Q: What is the target?

A: Peptidyl-tRNA hydrolase from Nematocera, possibly just one domain of it. The binder is a 125-residue nanobody, numbered sequentially rather than by an antibody scheme.

Target sequence: MLWRVLNRQDVPKALKMVLVVRGDLRLSKGKTSSQCAHAAVMCFEESLSTRRPFVDAWKLQGQPKVVLKVENDEEMKKLYQMAKKQKIVACLVHDAGRTEIPSGTMTVLGLGPDCSEKLREIVGKLKIL

Starting nanobody: EVQLVESGGGLVQPGGSLRLSCAASGVTFSHIVMGWFRQAPGKGREFVATHTDFGGVPRTNYADSVKGRFTISRDNAGNSVYLQMNSLRAEDTAVYYCLFLGYDPDDPFDDVFYWGQGTQVTVSS

This is the structural model for those sequences.
Amino acid sequence: MLWRVLNRQDVPKALKMVLVVRGDLRLSKGKTSSQCAHAAVMCFEESLSTRRPFVDAWKLQGQPKVVLKVENDEEMKKLYQMAKKQKIVACLVHDAGRTEIPSGTMTVLGLGPDCSEKLREIVGKLKIL
Amino acid sequence: EVQLVESGGGLVQPGGSLRLSCAASGVTFSHIVMGWFRQAPGKGREFVATHTDFGGVPRTNYADSVKGRFTISRDNAGNSVYLQMNSLRAEDTAVYYCLFLGYDPDDPFDDVFYWGQGTQVTVSS
């Protein structure tokens, strides 16, 4: 199973990590960037333990990342549940409750790394941040 | 549509050298990965080397089995990738496939992923 991504019949596919930002929160550029970085690290660490072949292939492809946005927390929760149902690594970043937003607010959802086509089915209609 | 044209395979004695070439034509992308995989009879495709260029920062990666013997390089002008193979061994015998992955950040899910037709490398006395 693990080497199937590199098998001829399972020819390696384009892999991506998706970072979905809460655009409605209108966080500063610096805050948005740091929350995305946190999500990326969380997804990477989980994927190393649960989806190592996907991490290995993604790294060989230059670790591609896509940043998208949603406009409310309910849409973000829906995407999280869809990803979990499809066995895609999904990590939610919650803010620590500083001056900009309430404690525990979902700010970024990280997905993957996983197959670009599979991710497109979940997030392909979202706008780029 | 991207077209990949591979060349440089052949028969060589152990300890010899070959240089593989792969030219990509058809389209351009701002984010490009090019590289080489190989497949021995009855086995899956094995990673050999990649060259990535994201935002003008080139990086290379090599399989442990070829480090120090193989060198990947890329011609910036022509979207061509080369694999210089030195100190060849019998276990390097395989069909070598060029890989191309490209996309633009503006439409990241319409990426392009192609394999070349393969070129045979045979290392034999």
């Amino acid at each position: 199973m693990l080497w199937r991504v590199l098998n001829r019949q399972d020819v390696p596919k384009a892999l991506k990590m998706v970072l979905v930002v809460r655009g409605d929160l209108r966080l500063s550029k610096g805050k948005t960037s740091s929350q995305c970085a946190h999500a990326a690290v969380m997804c990477f660490e989980e994927s190393l333990s649960t989806r190592r072949p996907f991490v290995d292939a993604w790294k060989l492809q230059g670790q591609p990342k896509v940043v998208l946005k949603v406009e409310n927390d309910e849409e973000m929760k829906k995407l999280y549940q869809m990803a979990k149902k499809q066995k895609i690594v999904a990590c939610l970043v919650h803010d620590a409750g500083r001056t900009e937003i309430p404690s525990g607010t979902m700010t970024v959802l990280g997905l993957g790394p996983d197959c670009s086509e599979k991710l497109r089915e979940i997030v392909g209609k979202l706008k780029i941040l | 549509e991207v077209q990949l044209v591979e060349s440089g395979g052949g028969l060589v004695q152990p300890g010899g050298s070959l240089r593989l070439s792969c030219a990509a034509s058809g389209v351009t992308f701002s984010h490009i990965v090019m590289g080489w995989f190989r497949q021995a009879p009855g086995k899956g495709r094995e990673f050999v080397a990649t060259h990535t260029d994201f935002g003008g920062v080139p990086r290379t990666n090599y399989a442990d089995s070829v480090k120090g013997r193989f060198t990947i390089s890329r011609d910036n002008a022509g979207n061509s990738v080369y694999l210089q193979m030195n100190s060849l061994r019998a276990e390097d015998t395989a069909v070598y496939y060029c890989l191309f992955l490209g996309y633009d950040p503006d439409d990241p899910f319409d990426d392009v992923f192609y394999w070349g037709q393969g070129t045979q490398v045979t290392v034999s006395s």

Q: Where is the site?

A: It spans the target's helical residues W3, R4, K59 to Q61, S116, L119, R120 and V123, strand residues V18, V66 and L68, and loop residues D10 to A14, K16, G62, P64 and I128. All structures and outcomes here are computed, not measured, with each mutation judged by how a prediction model scores the interface. The parent is the best design so far.

Q: Binder P108, in CDR3, lies against target V66 and hydrogen-bonds through its backbone to K16. What does P108Y do?

A: It is predicted to be deleterious. Tyrosine keeps both contacts and reaches target I128, so the cost may lie in losing proline's restraint on the loop.

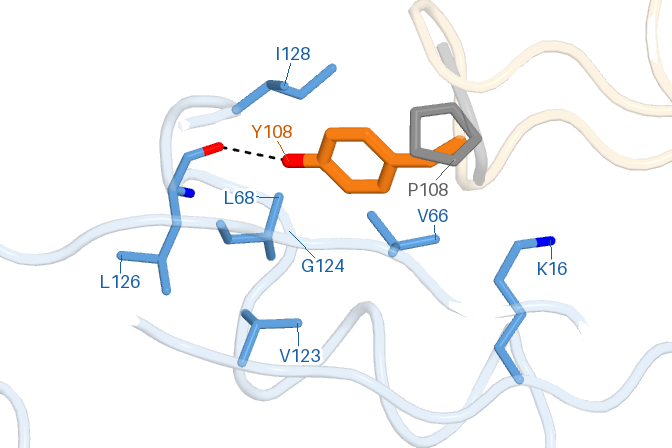
P108Y near target K16, V66 and I128, with the old side chain gray, the new one orange and target residues blue. Here and below, any dashes link polar atoms that lie close in one sampled model; the text counts only contacts that most of the models share.

Q: And Y103F, where the CDR3 tyrosine rests on target K16 and P64?

A: Predicted affinity is essentially unchanged. Phenylalanine meets the same residues, suggesting that the hydroxyl is dispensable.

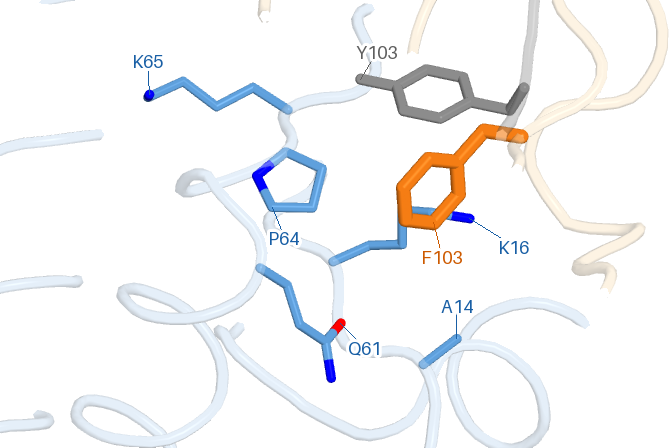
Y103F beside target K16 and P64.

Q: Suppose Y103F comes with F109V. Binder F109, also in CDR3, sits among target V18, V66, L119, R120, V123 and G124.

A: Predicted affinity falls sharply, and the model cannot place the nanobody reliably. Since Y103F alone is neutral, F109V is the likely cause: valine is probably too short to fill this largely hydrophobic patch.

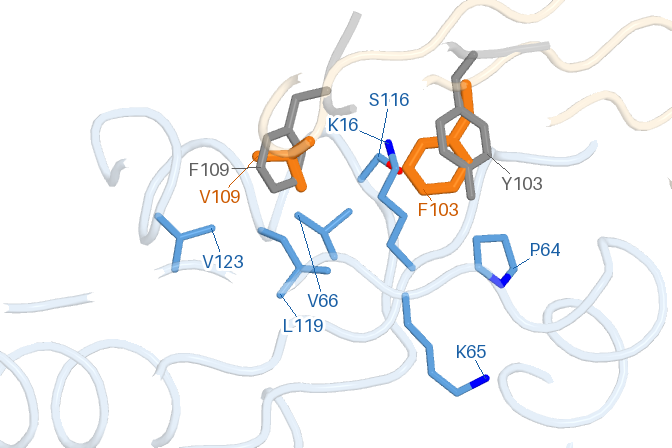
F109V and Y103F with target K16, P64, V66, L119 and V123.

Q: What about P108M, at the proline touching target K16 and V66?

A: The design is inferior by the score. Methionine preserves those contacts, but binder F54 loses target G62 and binder W115 loses V11. As with tyrosine, a looser loop is a plausible explanation.

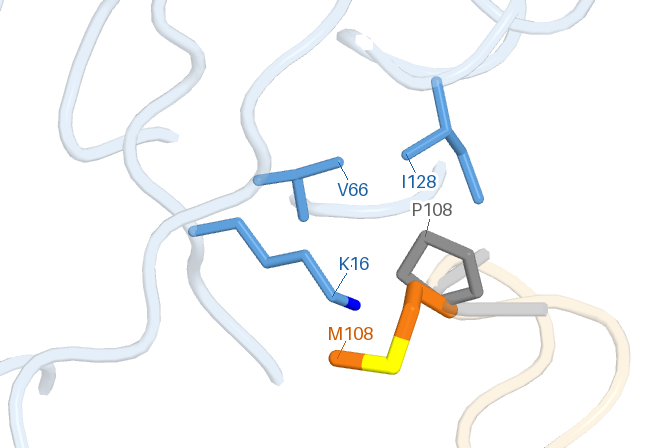
P108M near target K16, V66 and I128.

Q: In CDR2, T50 grazes target L60, and T52 grazes L60, Q61 and G62. How do T50M and T52S fare together?

A: They are predicted to be neutral. Both new side chains remain at the fringe of the same residues, which may be why little changes.

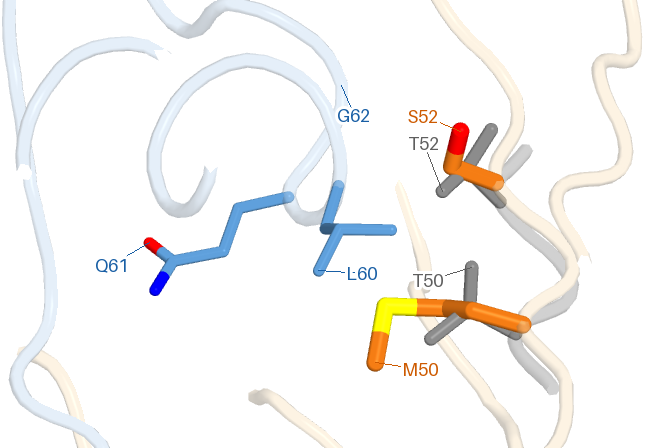
T50M and T52S facing target L60, Q61 and G62.

Q: F54, in CDR2, covers target G62 and P64. What happens with F54Y?

A: The score hardly moves. Tyrosine only brushes G62 and K65, while binder D107 gains a salt bridge to target R120 and binder W115 loses V11. These changes may offset one another.

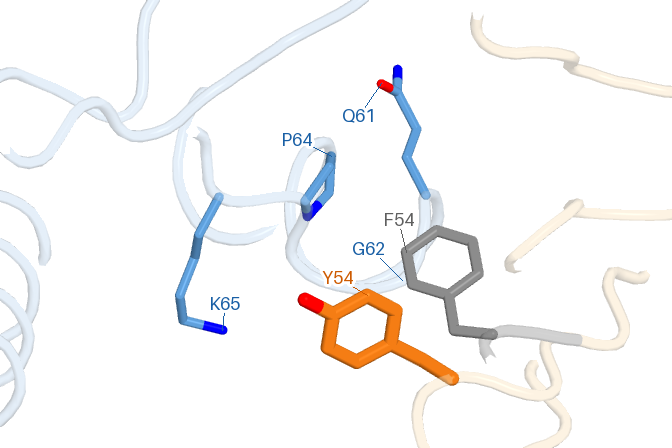
F54Y near target G62, P64 and K65.

Q: Take L101T with Y103V, in CDR3. The leucine leans on target Q61, and the tyrosine on K16 and P64.

A: Predicted affinity falls. The shorter side chains scarcely reach Q61 and K16, and the nanobody shifts, gaining contacts at target R120 but losing others at V11, P12 and P64. Reduced bulk probably weakens the packing, though neither mutation can be singled out.

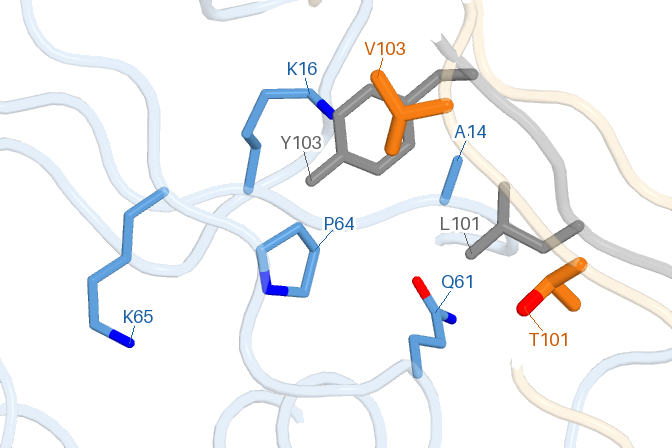
L101T and Y103V with target K16, Q61 and P64.

Q: V33, in CDR1, touches target Q61. D111, in CDR3, forms a salt bridge with K16 and a hydrogen bond with S116. What of V33F plus D111G?

A: The pair is predicted to be deleterious. Phenylalanine extends to target W3 and L60, but glycine gives up both polar bonds, and binder F47, F54 and Y103 each lose packing. Either the missing charge or crowding by the ring could be responsible.

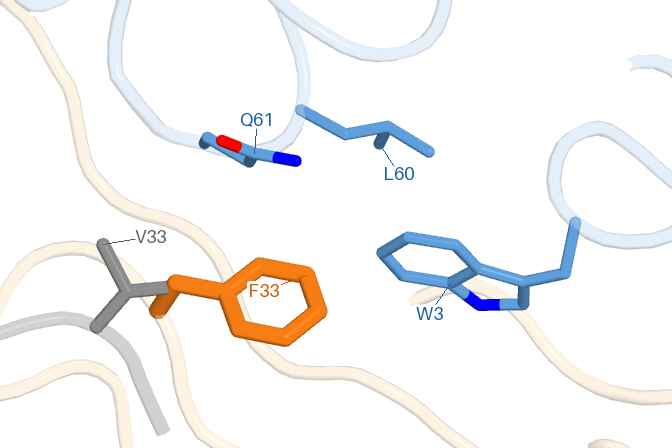
V33F beside target W3, L60 and Q61.

Q: How about F109R with F113I? F109 occupies the patch around target V66 and V123, and F113, in CDR3, lies along P12, K13 and A14.

A: This design is far inferior by the score, with no dependable binding mode. Arginine would bring positive charge into a greasy patch flanked by target K16 and R120, a likely mismatch, although this design cannot separate the mutations.

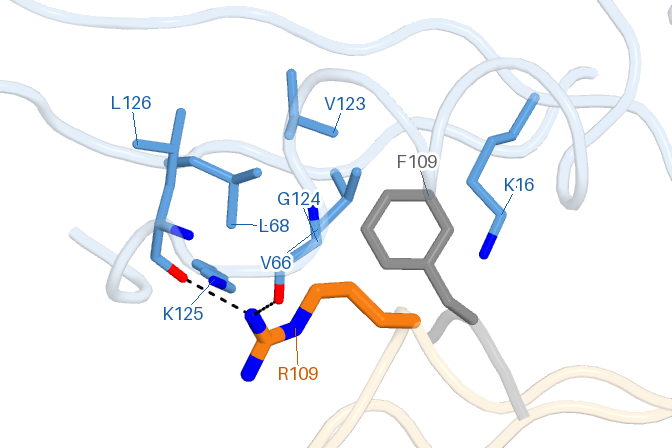
F109R among target K16, V66, L68 and V123.

Q: And L101M with F109L, replacing the contact with target Q61 and the ring in that same patch?

A: Predicted affinity stays about level. Methionine still meets Q61. Leucine moves toward target K16, S116 and R120, its backbone bonding to R120, and binder D107 pairs with R120 too. A sizeable hydrophobic residue seems tolerable at 109, at least in this combination.

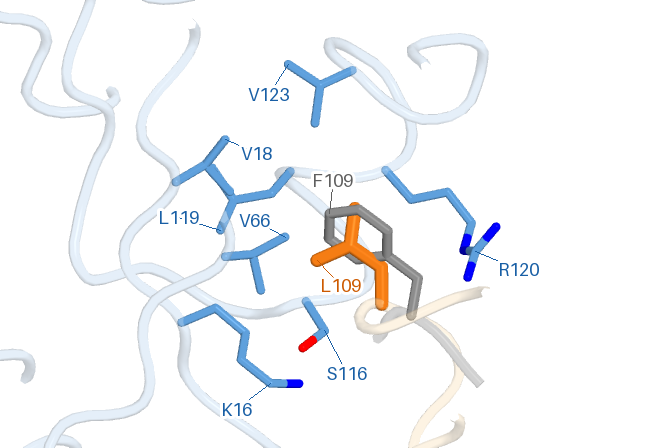
F109L among target K16, V66, S116 and R120.

Q: What if V33N alters the valine against target Q61, while F109Y alters the ring against V18, V66, L119 and V123?

A: Together they are predicted to be deleterious. Asparagine hydrogen-bonds to the Q61 backbone, and tyrosine to the backbones of target V123 and L126, but the ring no longer presses on those hydrophobic side chains. The new bonds may not repay the lost packing; each mutation's share is unknown.

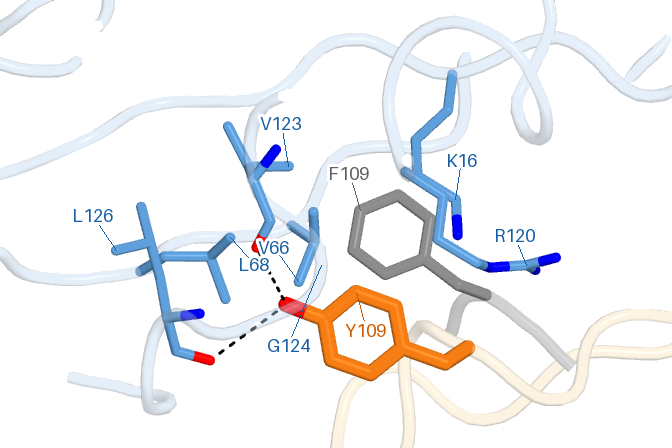
F109Y near target R120, V123, G124 and L126.

Q: T52 only skims target L60 to G62, and F113 rests on P12 to A14. What do T52V and F113I do?

A: Predicted affinity rises, and this design becomes the parent. Valine settles against G62, binder R59 gains a hydrogen bond to the G62 backbone, and isoleucine retains K13 and A14. Exchanging threonine's hydroxyl for a methyl may improve the fit, but the credit belongs to the pair. The result also points to F109R as the source of the earlier drop with F113I.

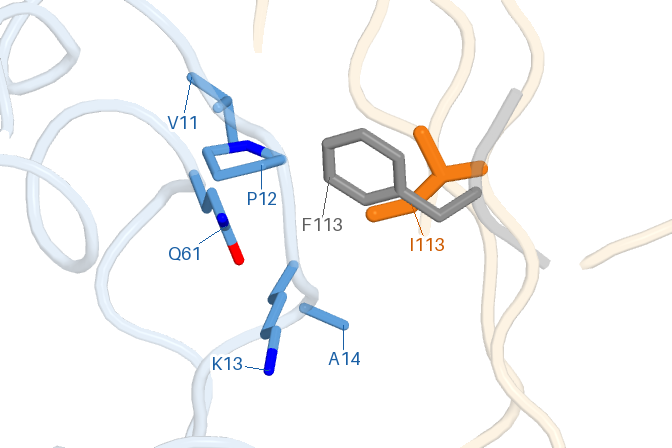
F113I alongside target P12, K13 and A14.

Q: On that parent, what about P105D? This CDR3 proline makes only glancing contact with target I128.

A: It is predicted to be beneficial and is carried forward. Aspartate is just as peripheral, so its own contacts do not explain the gain. Binder F109 adds target K16 and V18 while releasing G124, and binder V52 adds Q61, so the loop may be seated differently.

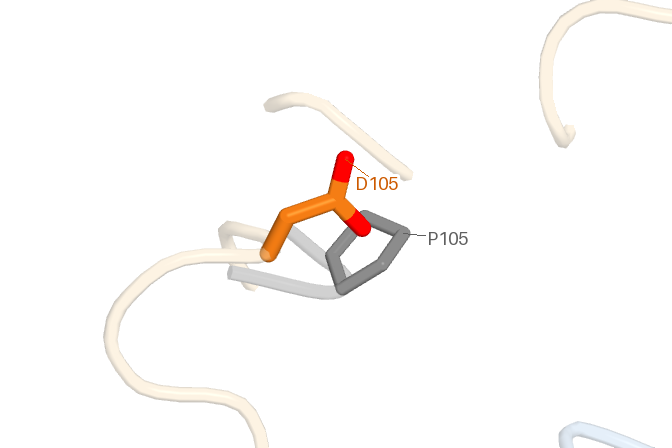
P105D, with no target residue close enough to be drawn.

Q: Consider V33E with D111G. V33 meets target Q61, while D111 now touches A14 as well as bonding to K16 and S116.

A: Predicted affinity drops steeply, and no trustworthy arrangement emerges. Glycine again removes the partner of K16, and glutamate puts charge where a small hydrophobic residue sat. Both designs with D111G fare poorly, but both also change V33, so the cause stays ambiguous.

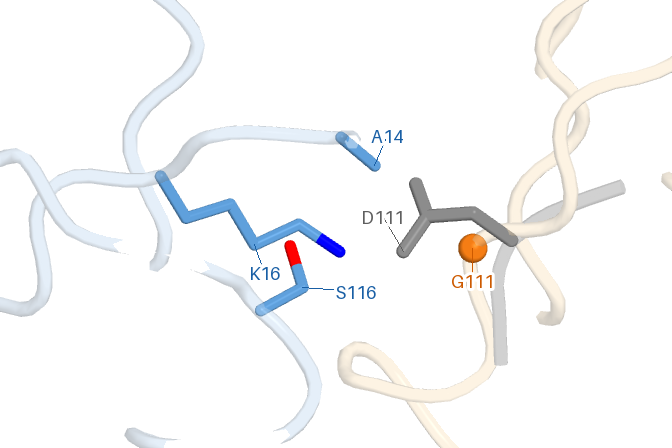
D111G near target A14, K16 and S116.

Q: And D106V, at a CDR3 aspartate that just brushes target I128?

A: It is predicted to be strongly deleterious. Valine also stays marginal to I128, yet binder V52 loses target Q61, F54 loses P64 and F109 loses V66. Local contacts do not account for this; the aspartate may support the loop's shape or complement the target's nearby positive charges.

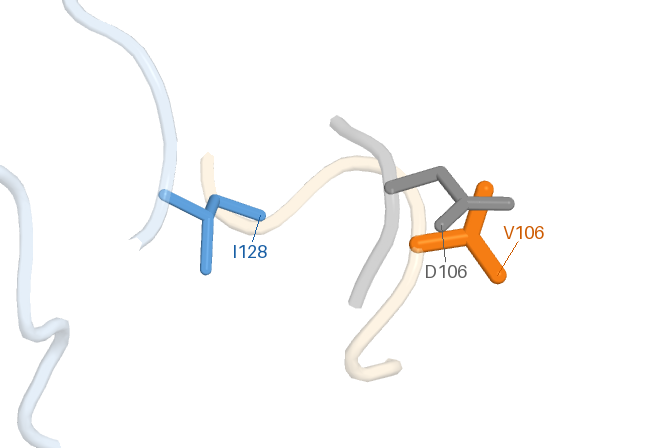
D106V beside target I128.

Q: Which design is best overall?

A: The one carrying T52V, P105D and F113I. It is far superior to the start by the score, and its predicted interface is moderately confident.

Final nanobody: EVQLVESGGGLVQPGGSLRLSCAASGVTFSHIVMGWFRQAPGKGREFVATHVDFGGVPRTNYADSVKGRFTISRDNAGNSVYLQMNSLRAEDTAVYYCLFLGYDDDDPFDDVIYWGQGTQVTVSS

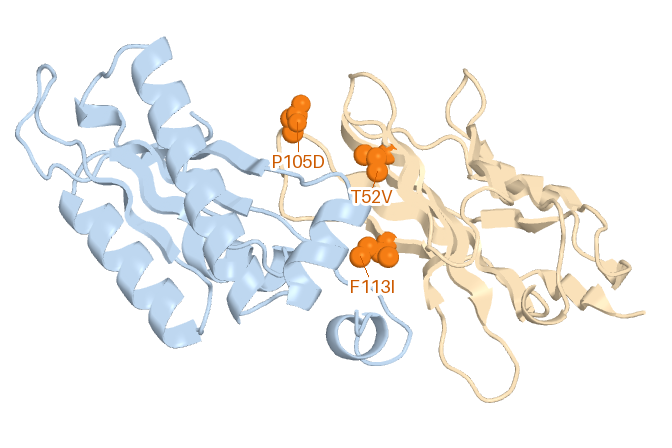
The whole final complex, with the target pale blue, the binder pale orange and side chains that differ from the start as orange spheres.

Q: What does this target want from a binder?

A: The predictions favor a large hydrophobic side chain at binder 109, with phenylalanine reaching target V18, V66, L68, L119 and V123. Around it, they favor acidic residues, D111 pairing with target K16 and D110 with R120, and a CDR3 with D105, D106 and P108.

The target's L60 to P64 stretch is met by nonpolar packing from binder V33, F47, V52 and F54, an aromatic ring at 103, and hydrogen bonds to its backbone from T50, R59 and N61. Hydrophobic L101, I113 and W115 cover target P12 to A14.

The predictions argue against a small or positively charged residue at 109, tyrosine or methionine at 108, and valine at 106. Less certainly, since these mutations come in pairs, they discourage shrinking 101 and 103 together, adding a hydroxyl at 109, and replacing V33 or D111.